Interviewer: The target is the acyl carrier protein from a Cyclobacteriaceae bacterium: MSDISHFIQVKVADTLGVKPDEVNPDEEFMSLGLDSMHAIFLIDEIEKEYNVEINPHSFWEFPTINSFAGNLKKKLTK

The starting antibody Fv is: VH: QVQLQQSGAELVKPGASVKLSCKASGYTSKHAIVYWVKQRPGQGLEWIGEIDPGDDDTNFNEKFKSKATLTVDKSSSTAYMQLSSLTSEDSAVYYCTRGKFFKYWGQGTLVTVSA VL: DIQMTQSPASLSVSVGETVTITCRASENVYFAVAWYQQKQGKSPQLLVYAASFLADGVPSRFSGSGSGTQYSLKINSLQSEDFGSYYCQHQFSYPYTFGGGTKLEIK

The two are predicted to dock like this:
Amino acid sequence: MSDISHFIQVKVADTLGVKPDEVNPDEEFMSLGLDSMHAIFLIDEIEKEYNVEINPHSFWEFPTINSFAGNLKKKLTK
Amino acid sequence: QVQLQQSGAELVKPGASVKLSCKASGYTSKHAIVYWVKQRPGQGLEWIGEIDPGDDDTNFNEKFKSKATLTVDKSSSTAYMQLSSLTSEDSAVYYCTRGKFFKYWGQGTLVTVSA
Amino acid sequence: DIQMTQSPASLSVSVGETVTITCRASENVYFAVAWYQQKQGKSPQLLVYAASFLADGVPSRFSGSGSGTQYSLKINSLQSEDFGSYYCQHQFSYPYTFGGGTKLEIK
Repeated sequence: MSDISHFIQVKVADTLGVKPDEVNPDEEFMSLGLDSMHAIFLIDEIEKEYNVEINPHSFWEFPTINSFAGNLKKKLTK
Repeated sequence: QVQLQQSGAELVKPGASVKLSCKASGYTSKHAIVYWVKQRPGQGLEWIGEIDPGDDDTNFNEKFKSKATLTVDKSSSTAYMQLSSLTSEDSAVYYCTRGKFFKYWGQGTLVTVSA
Repeated sequence: DIQMTQSPASLSVSVGETVTITCRASENVYFAVAWYQQKQGKSPQLLVYAASFLADGVPSRFSGSGSGTQYSLKINSLQSEDFGSYYCQHQFSYPYTFGGGTKLEIK
């Protein structure tokens, strides 16, 4: 699991009030219990941490922690 | 905070091309996506496409994919949209925007295609 | 493509009234909805993002709501400066599409 995936996993866990190891990074965000309000706040935290702009559609196009992190990693290394 | 200054109005003939510019100030993120929007008089808004200045990655509304070319000059913080093979249907105000949910808008550039 | 069907197309109301404008998406857009105000001769301005968050500087008489395919913009106690056109938009998937607009005229 990448450093980006771990960062997001910790933030998702904080949002849901659970421990990070209880958050399956291959589960869809909606199945984990996140709504679009959660998504907007999560995106804001990721933008601050990595100094990027994340289009809101990315949350639904890459709907798991690992897929979202993978897409973000590609953007950051270009 | 962020200001987007667009180039001046264009009056052009059918079949020509135009290149519109959008210069950003007060903004330094290399991945701050630039979006382009079309508005015809008395009609609604259409998203044309977007470009990420960090890697020049583009996404287009399929309707505009052959009409519009998007580029950026990172050294001048200026994004460009070239419109080709102009017809009267291309007469519109064109906006550039930046930020999630199109938070920041330029003032618009009027393009008039007239024989 | 996801269609945004906005209603009403136009509305003529008095200062002080409450107005509701609606948008229906042809598919679930998962709260990825924005609302814009465009005054005559000006660029659109963001009012509401993510269905229900007010943009900075927007008066609290504006509110957004909705879920799934149904979204609304409400203006309480309409002011004279609120006249103009209003547009909804989704940013759930490409292409981003706008509603047809609502022209709000003050009596």

Designer: All structures and changes in binding here are computed predictions, not measurements.

Interviewer: Numbering each chain sequentially, with target residues unprefixed, what does H:V34I/H:G99A do? H:Val34 has no stable target contact, and H:Gly99 grazes Glu53.

Designer: Predicted binding is essentially unchanged, so the starting design stays as the baseline. Neither new side chain adds a contact, although H:Ala32 and H:Arg98 now reach Glu53.

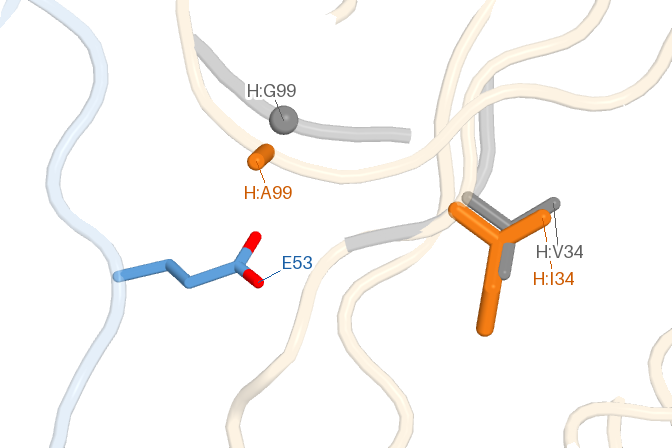
H:V34I/H:G99A near Glu53, with old side chains gray, new ones orange and target residues blue. Each close-up shows one of several predicted models, with close polar atoms joined by dashes; the text follows the consensus of the predictions, so the two can differ.

Interviewer: And H:I33M/H:F101S? H:Ile33 hydrogen-bonds to Glu53 through its backbone, and H:Phe101 rests on Pro56.

Designer: The pair is predicted to impair binding. No reliable pose emerges, so blaming the lost ring is only a guess.

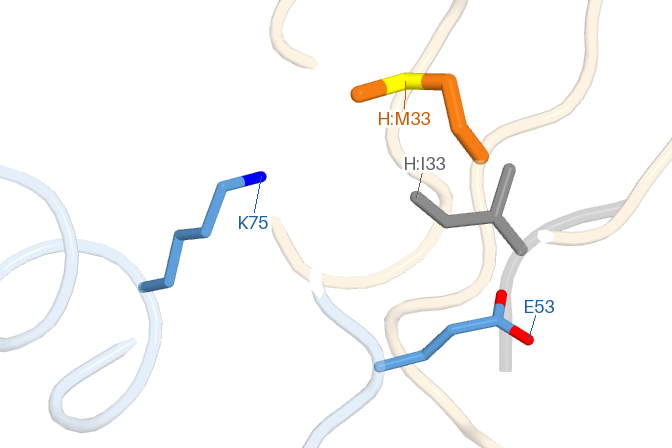
H:I33M beside Glu53 and Lys75.

Interviewer: In H:H31A/H:K100H, H:His31 starts against Val52 and Lys75, while H:Lys100 salt-bridges Asp44 and Glu47 and touches Ile43 and Pro56. What is the effect?

Designer: Predicted binding hardly moves, and the baseline stands. H:Ala31 loses contact, while H:His100 keeps Pro56 and hydrogen-bonds to Glu47 and the Ile54 backbone. These bonds, plus one from H:Tyr27 to Glu53, may offset the lost bridges.

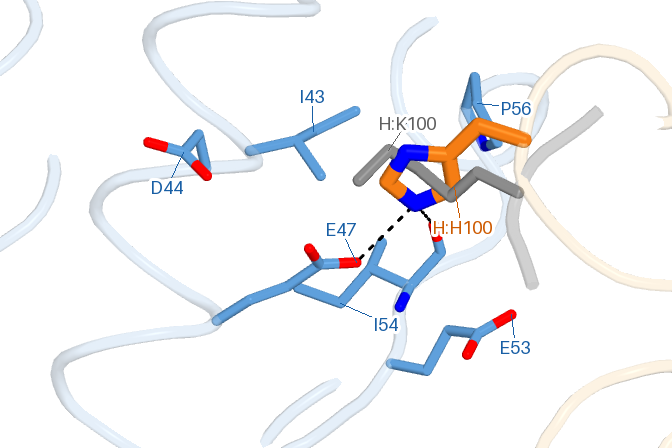
H:K100H among Asp44, Glu47, Ile54 and Pro56.

Interviewer: H:D52Y/L:F92L replaces a salt bridge partner of Lys75 and a ring against Trp60. What follows?

Designer: This variant is predicted to impair binding severely. Losing the charge pair may matter, but there is no trustworthy structure to check.

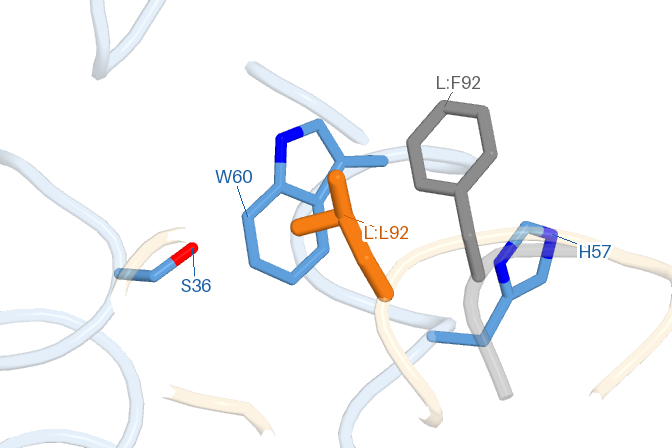
L:F92L near Ser36, His57 and Trp60.

Interviewer: H:H31D/H:G99T/L:F92W changes the histidine on Val52 and Lys75, the glycine near Glu53 and the phenylalanine on Trp60. How does it fare?

Designer: It is predicted to impair binding. Without a dependable pose, the cause stays open.

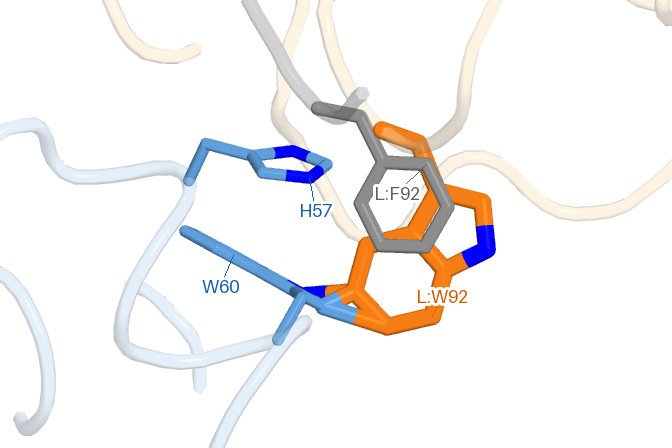
L:F92W beside His57 and Trp60.

Interviewer: What about L:F53I/L:F92W? L:Phe53 covers Met37 and Phe41, and L:Phe92 meets Trp60.

Designer: Predicted binding stays level, and the baseline holds. L:Ile53 keeps only Phe41, and L:Trp92 still meets Trp60. Tryptophan seems tolerable, pointing suspicion at the previous variant's heavy-chain substitutions.

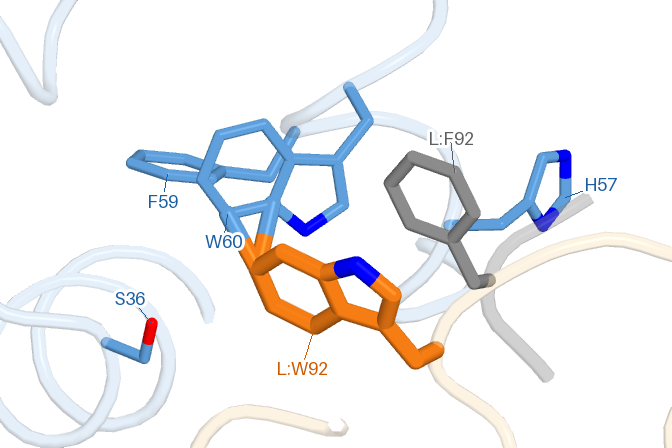
L:F92W with His57, Phe59 and Trp60.

Interviewer: H:I33Y/L:F92I alters the isoleucine whose backbone bonds to Glu53, and that same phenylalanine on Trp60. The result?

Designer: It is predicted to improve binding and becomes the baseline. H:Tyr33 lies against Asn55, and L:Ile92 retains Trp60. New hydrogen bonds join H:Ser29 to Asn51, and the H:His31 and H:Lys100 backbones to Glu53. The heavy chain may fit this target loop better, though neither substitution is isolated.

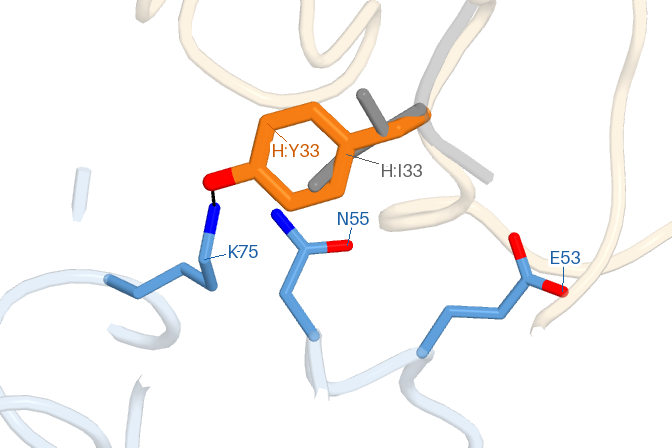
H:I33Y with Glu53, Asn55 and Lys75.

Interviewer: Next is H:K100R/L:F31E/L:A32L. H:Lys100 bridges Asp44 and Glu47, L:Phe31 touches Ser36 and Met37, and L:Ala32 just reaches Pro56. What do they do?

Designer: Together they are predicted to improve binding, and all carry forward. H:Arg100 keeps both bridges and touches Pro56, L:Glu31 hydrogen-bonds to Ser36, and L:Leu32 nestles against Pro56, His57 and Trp60. Leucine plausibly fills space that alanine leaves empty, but the credit cannot be divided.

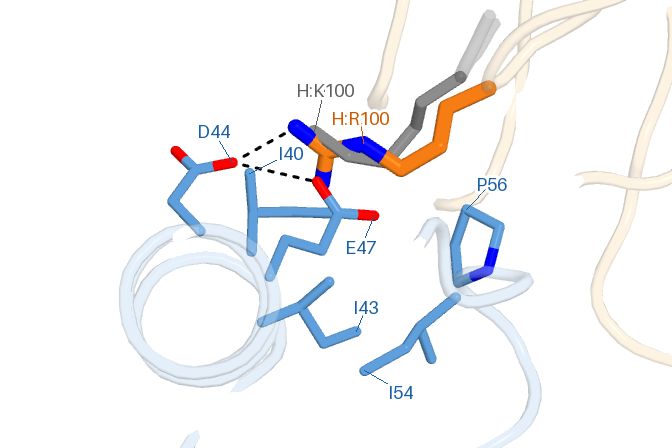
H:K100R among Ile43, Asp44, Glu47 and Pro56.

Interviewer: How does H:D52V/L:L32R compare, replacing that leucine and an aspartate paired with Lys75?

Designer: It is predicted to impair binding. H:Val52 scarcely reaches Lys75, and H:Asp55 loses its bridge there too. L:Arg32 bonds to the Ser36 and Pro56 backbones, but brings charge beside Ile40 and Trp60. Either change could be costly.

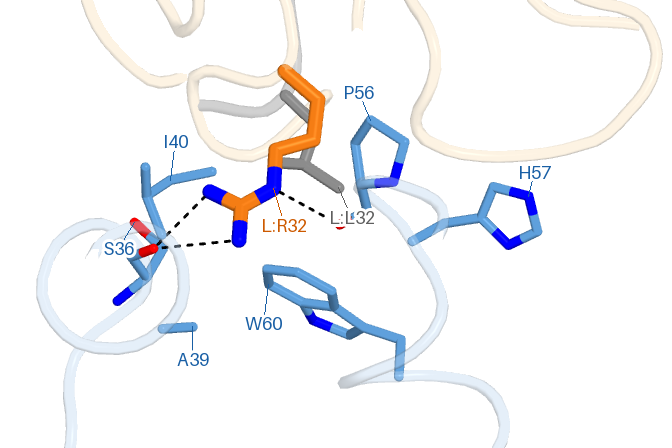
L:L32R among Ser36, Ile40, Pro56 and Trp60.

Interviewer: And H:F101N/L:Y30F? H:Phe101 sits on Ile40 and Pro56, and L:Tyr30 on Met30 and Trp60.

Designer: The prediction is impaired binding. L:Phe30 keeps Trp60 and bonds to Ser36 through its backbone, but H:Asn101 makes no lasting contact. Uncovering the hydrophobic patch is a likely cost.

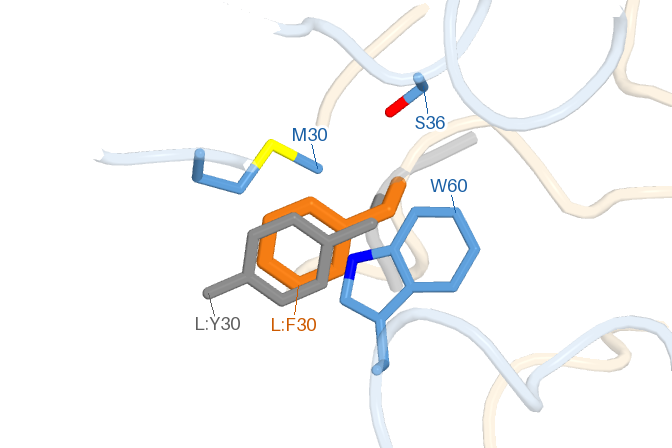
L:Y30F near Met30, Ser36 and Trp60.

Interviewer: Consider L:Y30G/L:E31I/L:I92Q. L:Tyr30 and L:Ile92 both touch Trp60, while L:Glu31 bonds to Ser36.

Designer: These are predicted to impair binding sharply. L:Gly30 loses contact, L:Ile31 touches Ser36 without the hydrogen bond, and L:Gln92 only brushes His57 and Trp60. Trp60 probably loses too much nonpolar cover.

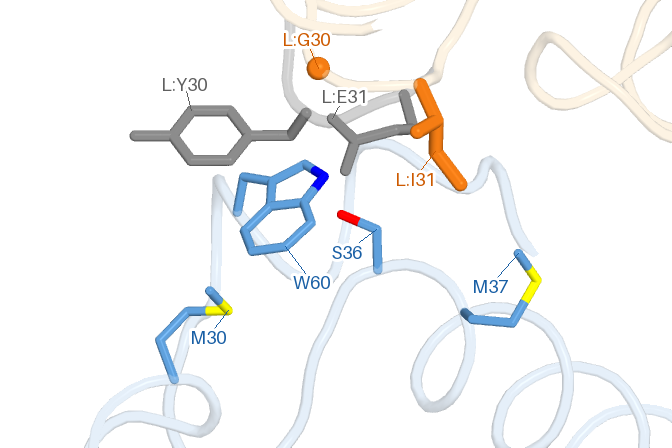
L:Y30G/L:E31I near Met30, Ser36, Met37 and Trp60.

Interviewer: H:R100Y/H:F101Y swaps the arginine bridging Asp44 and Glu47, and the ring on Ile40 and Pro56. What happens?

Designer: Predicted binding is greatly impaired. H:Tyr100 lies along Glu53 through Pro56, and H:Tyr101 keeps only Pro56. Unlike the earlier histidine, H:Tyr100 offers Glu47 no hydrogen bond, which may leave the lost bridges uncompensated.

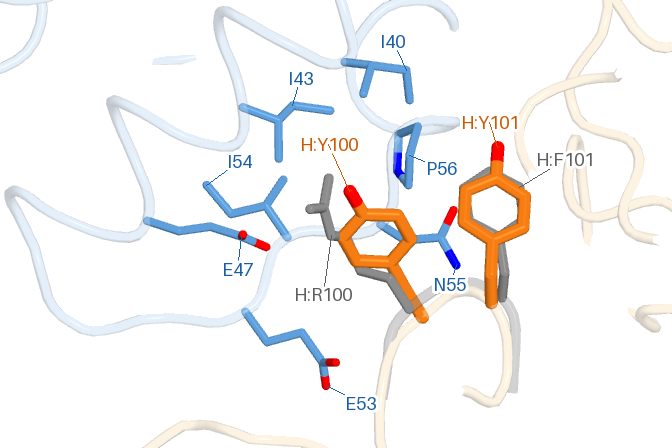
H:R100Y/H:F101Y with Ile40, Glu47, Glu53 and Pro56.

Interviewer: What of H:F101D/L:L32I/L:Y96H? The old residues respectively contact Ile40 and Pro56; Pro56, His57 and Trp60; and His57.

Designer: This variant is predicted to impair binding. L:Ile32 trades His57 for Ile40, while H:Asp101 and L:His96 make only glancing contacts. A carboxylate likely suits the nonpolar patch poorly.

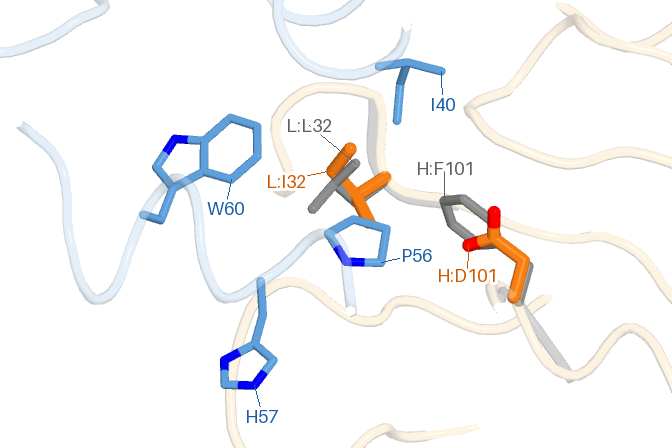
H:F101D/L:L32I with Ile40, Pro56, His57 and Trp60.

Interviewer: And H:Y27N/H:D55N? H:Tyr27 hydrogen-bonds to Glu53, while H:Asp55 bridges Lys75 and touches Lys78.

Designer: The pair is predicted to improve binding, giving a new baseline. H:Asn27 leaves the target and H:Asn55 keeps only Lys78, but H:Asp57 gains a bridge to Lys78 and H:His31 regains Lys75. That rearrangement may help, though the contacts do not clearly explain the gain.

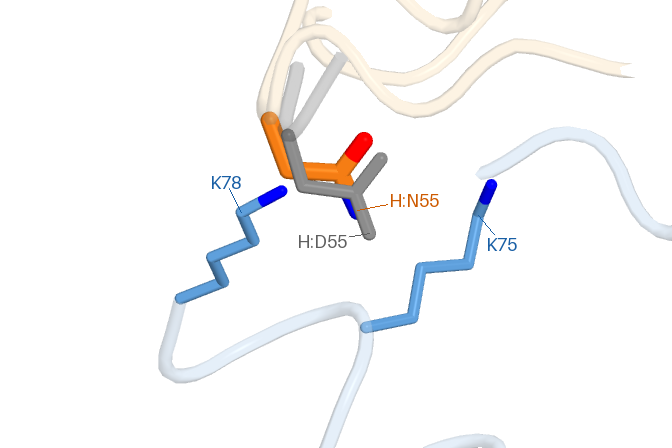
H:D55N beside Lys75 and Lys78.

Interviewer: Take H:H31G/L:Y96I. H:His31 touches Val52 and Lys75 and pairs backbones with Glu53; L:Tyr96 hydrogen-bonds to His57.

Designer: It is predicted to impair binding heavily. H:Gly31 has just a backbone bond to Lys75, and L:Ile96 falls out of contact. Since an earlier variant tolerates H:Ala31, the lost tyrosine or glycine's flexibility may matter most.

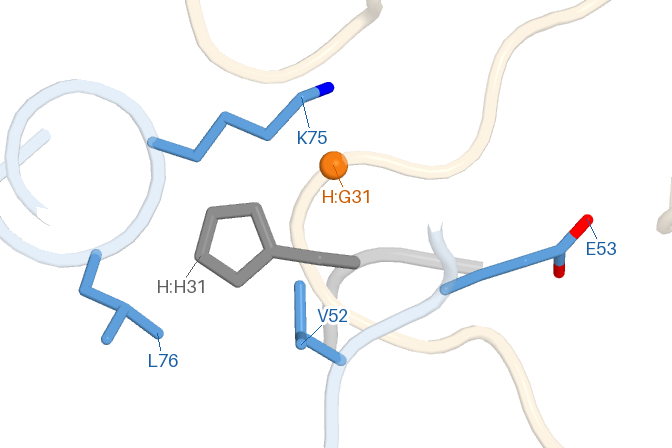
H:H31G near Val52, Glu53, Lys75 and Leu76.

Interviewer: How about L:Q91D/L:Y94T? L:Gln91 skims Pro56 and His57, and L:Tyr94 hydrogen-bonds to Asn55 and His57.

Designer: A large impairment of binding is predicted. L:Asp91 remains marginal, and L:Thr94 makes no stable contact. Threonine is probably too short to replace the tyrosine's bonds.

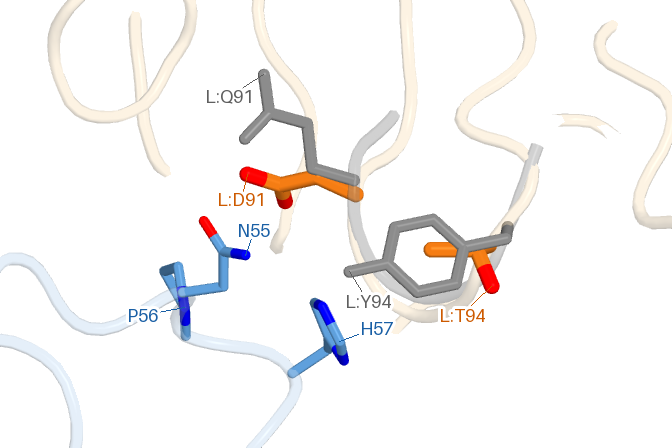
L:Q91D/L:Y94T near Asn55, Pro56 and His57.

Interviewer: And H:F101W/L:Y30I, where the phenylalanine covers Ile40 and Pro56 and the tyrosine meets Trp60?

Designer: They are predicted to impair binding strongly. H:Trp101 keeps only Pro56, L:Ile30 still touches Trp60, and L:Tyr94 loses its His57 bond. Shape seems to matter beyond hydrophobicity alone.

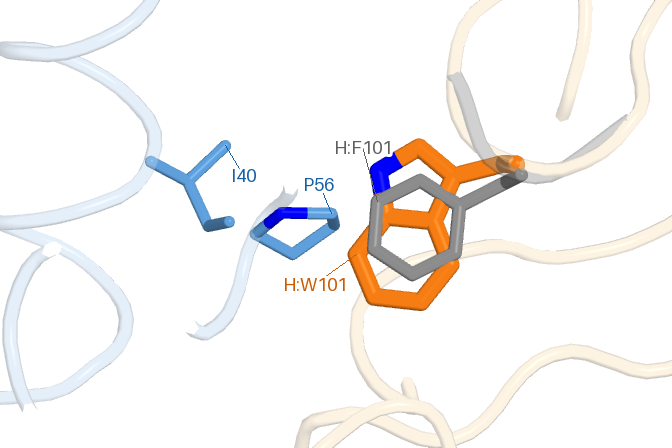
H:F101W beside Ile40 and Pro56.

Interviewer: Which design is best overall?

Designer: The one carrying H:Y27N/H:I33Y/H:D55N/H:K100R and L:F31E/L:A32L/L:F92I, predicted to bind far better than the start: VH: QVQLQQSGAELVKPGASVKLSCKASGNTSKHAYVYWVKQRPGQGLEWIGEIDPGNDDTNFNEKFKSKATLTVDKSSSTAYMQLSSLTSEDSAVYYCTRGRFFKYWGQGTLVTVSA VL: DIQMTQSPASLSVSVGETVTITCRASENVYELVAWYQQKQGKSPQLLVYAASFLADGVPSRFSGSGSGTQYSLKINSLQSEDFGSYYCQHQISYPYTFGGGTKLEIK

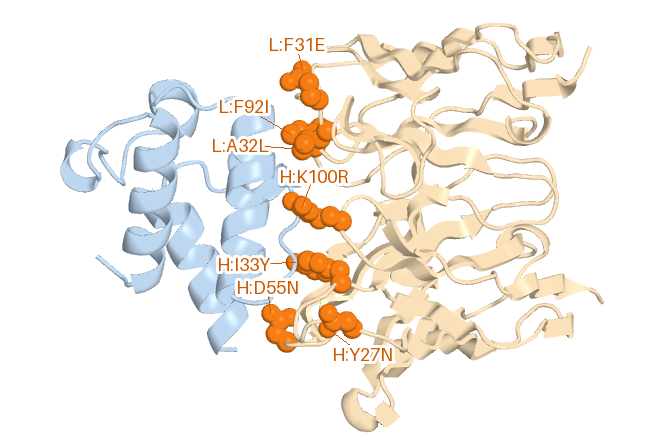
The final complex, with target pale blue, binder pale orange and substituted side chains as orange spheres.

Interviewer: What does this target want from a binder?

Designer: The predictions favor well-fitted nonpolar side chains over Ile40, Pro56 and Trp60: H:Phe101, L:Leu32, L:Ile92 and the ring of L:Tyr30. They favor tyrosines along Glu53, Asn55 and His57, at H:33, H:35, L:94 and L:96. Complementary charges complete the interface, with H:Arg100 facing Asp44 and Glu47, H:Asp52 facing Lys75, and H:Asp57 facing Lys78.

The predictions disfavor replacing H:Phe101 or H:Asp52, stripping cover from Trp60, and shortening the tyrosines at His57. Because the substitutions come in groups, each single-position preference remains an inference.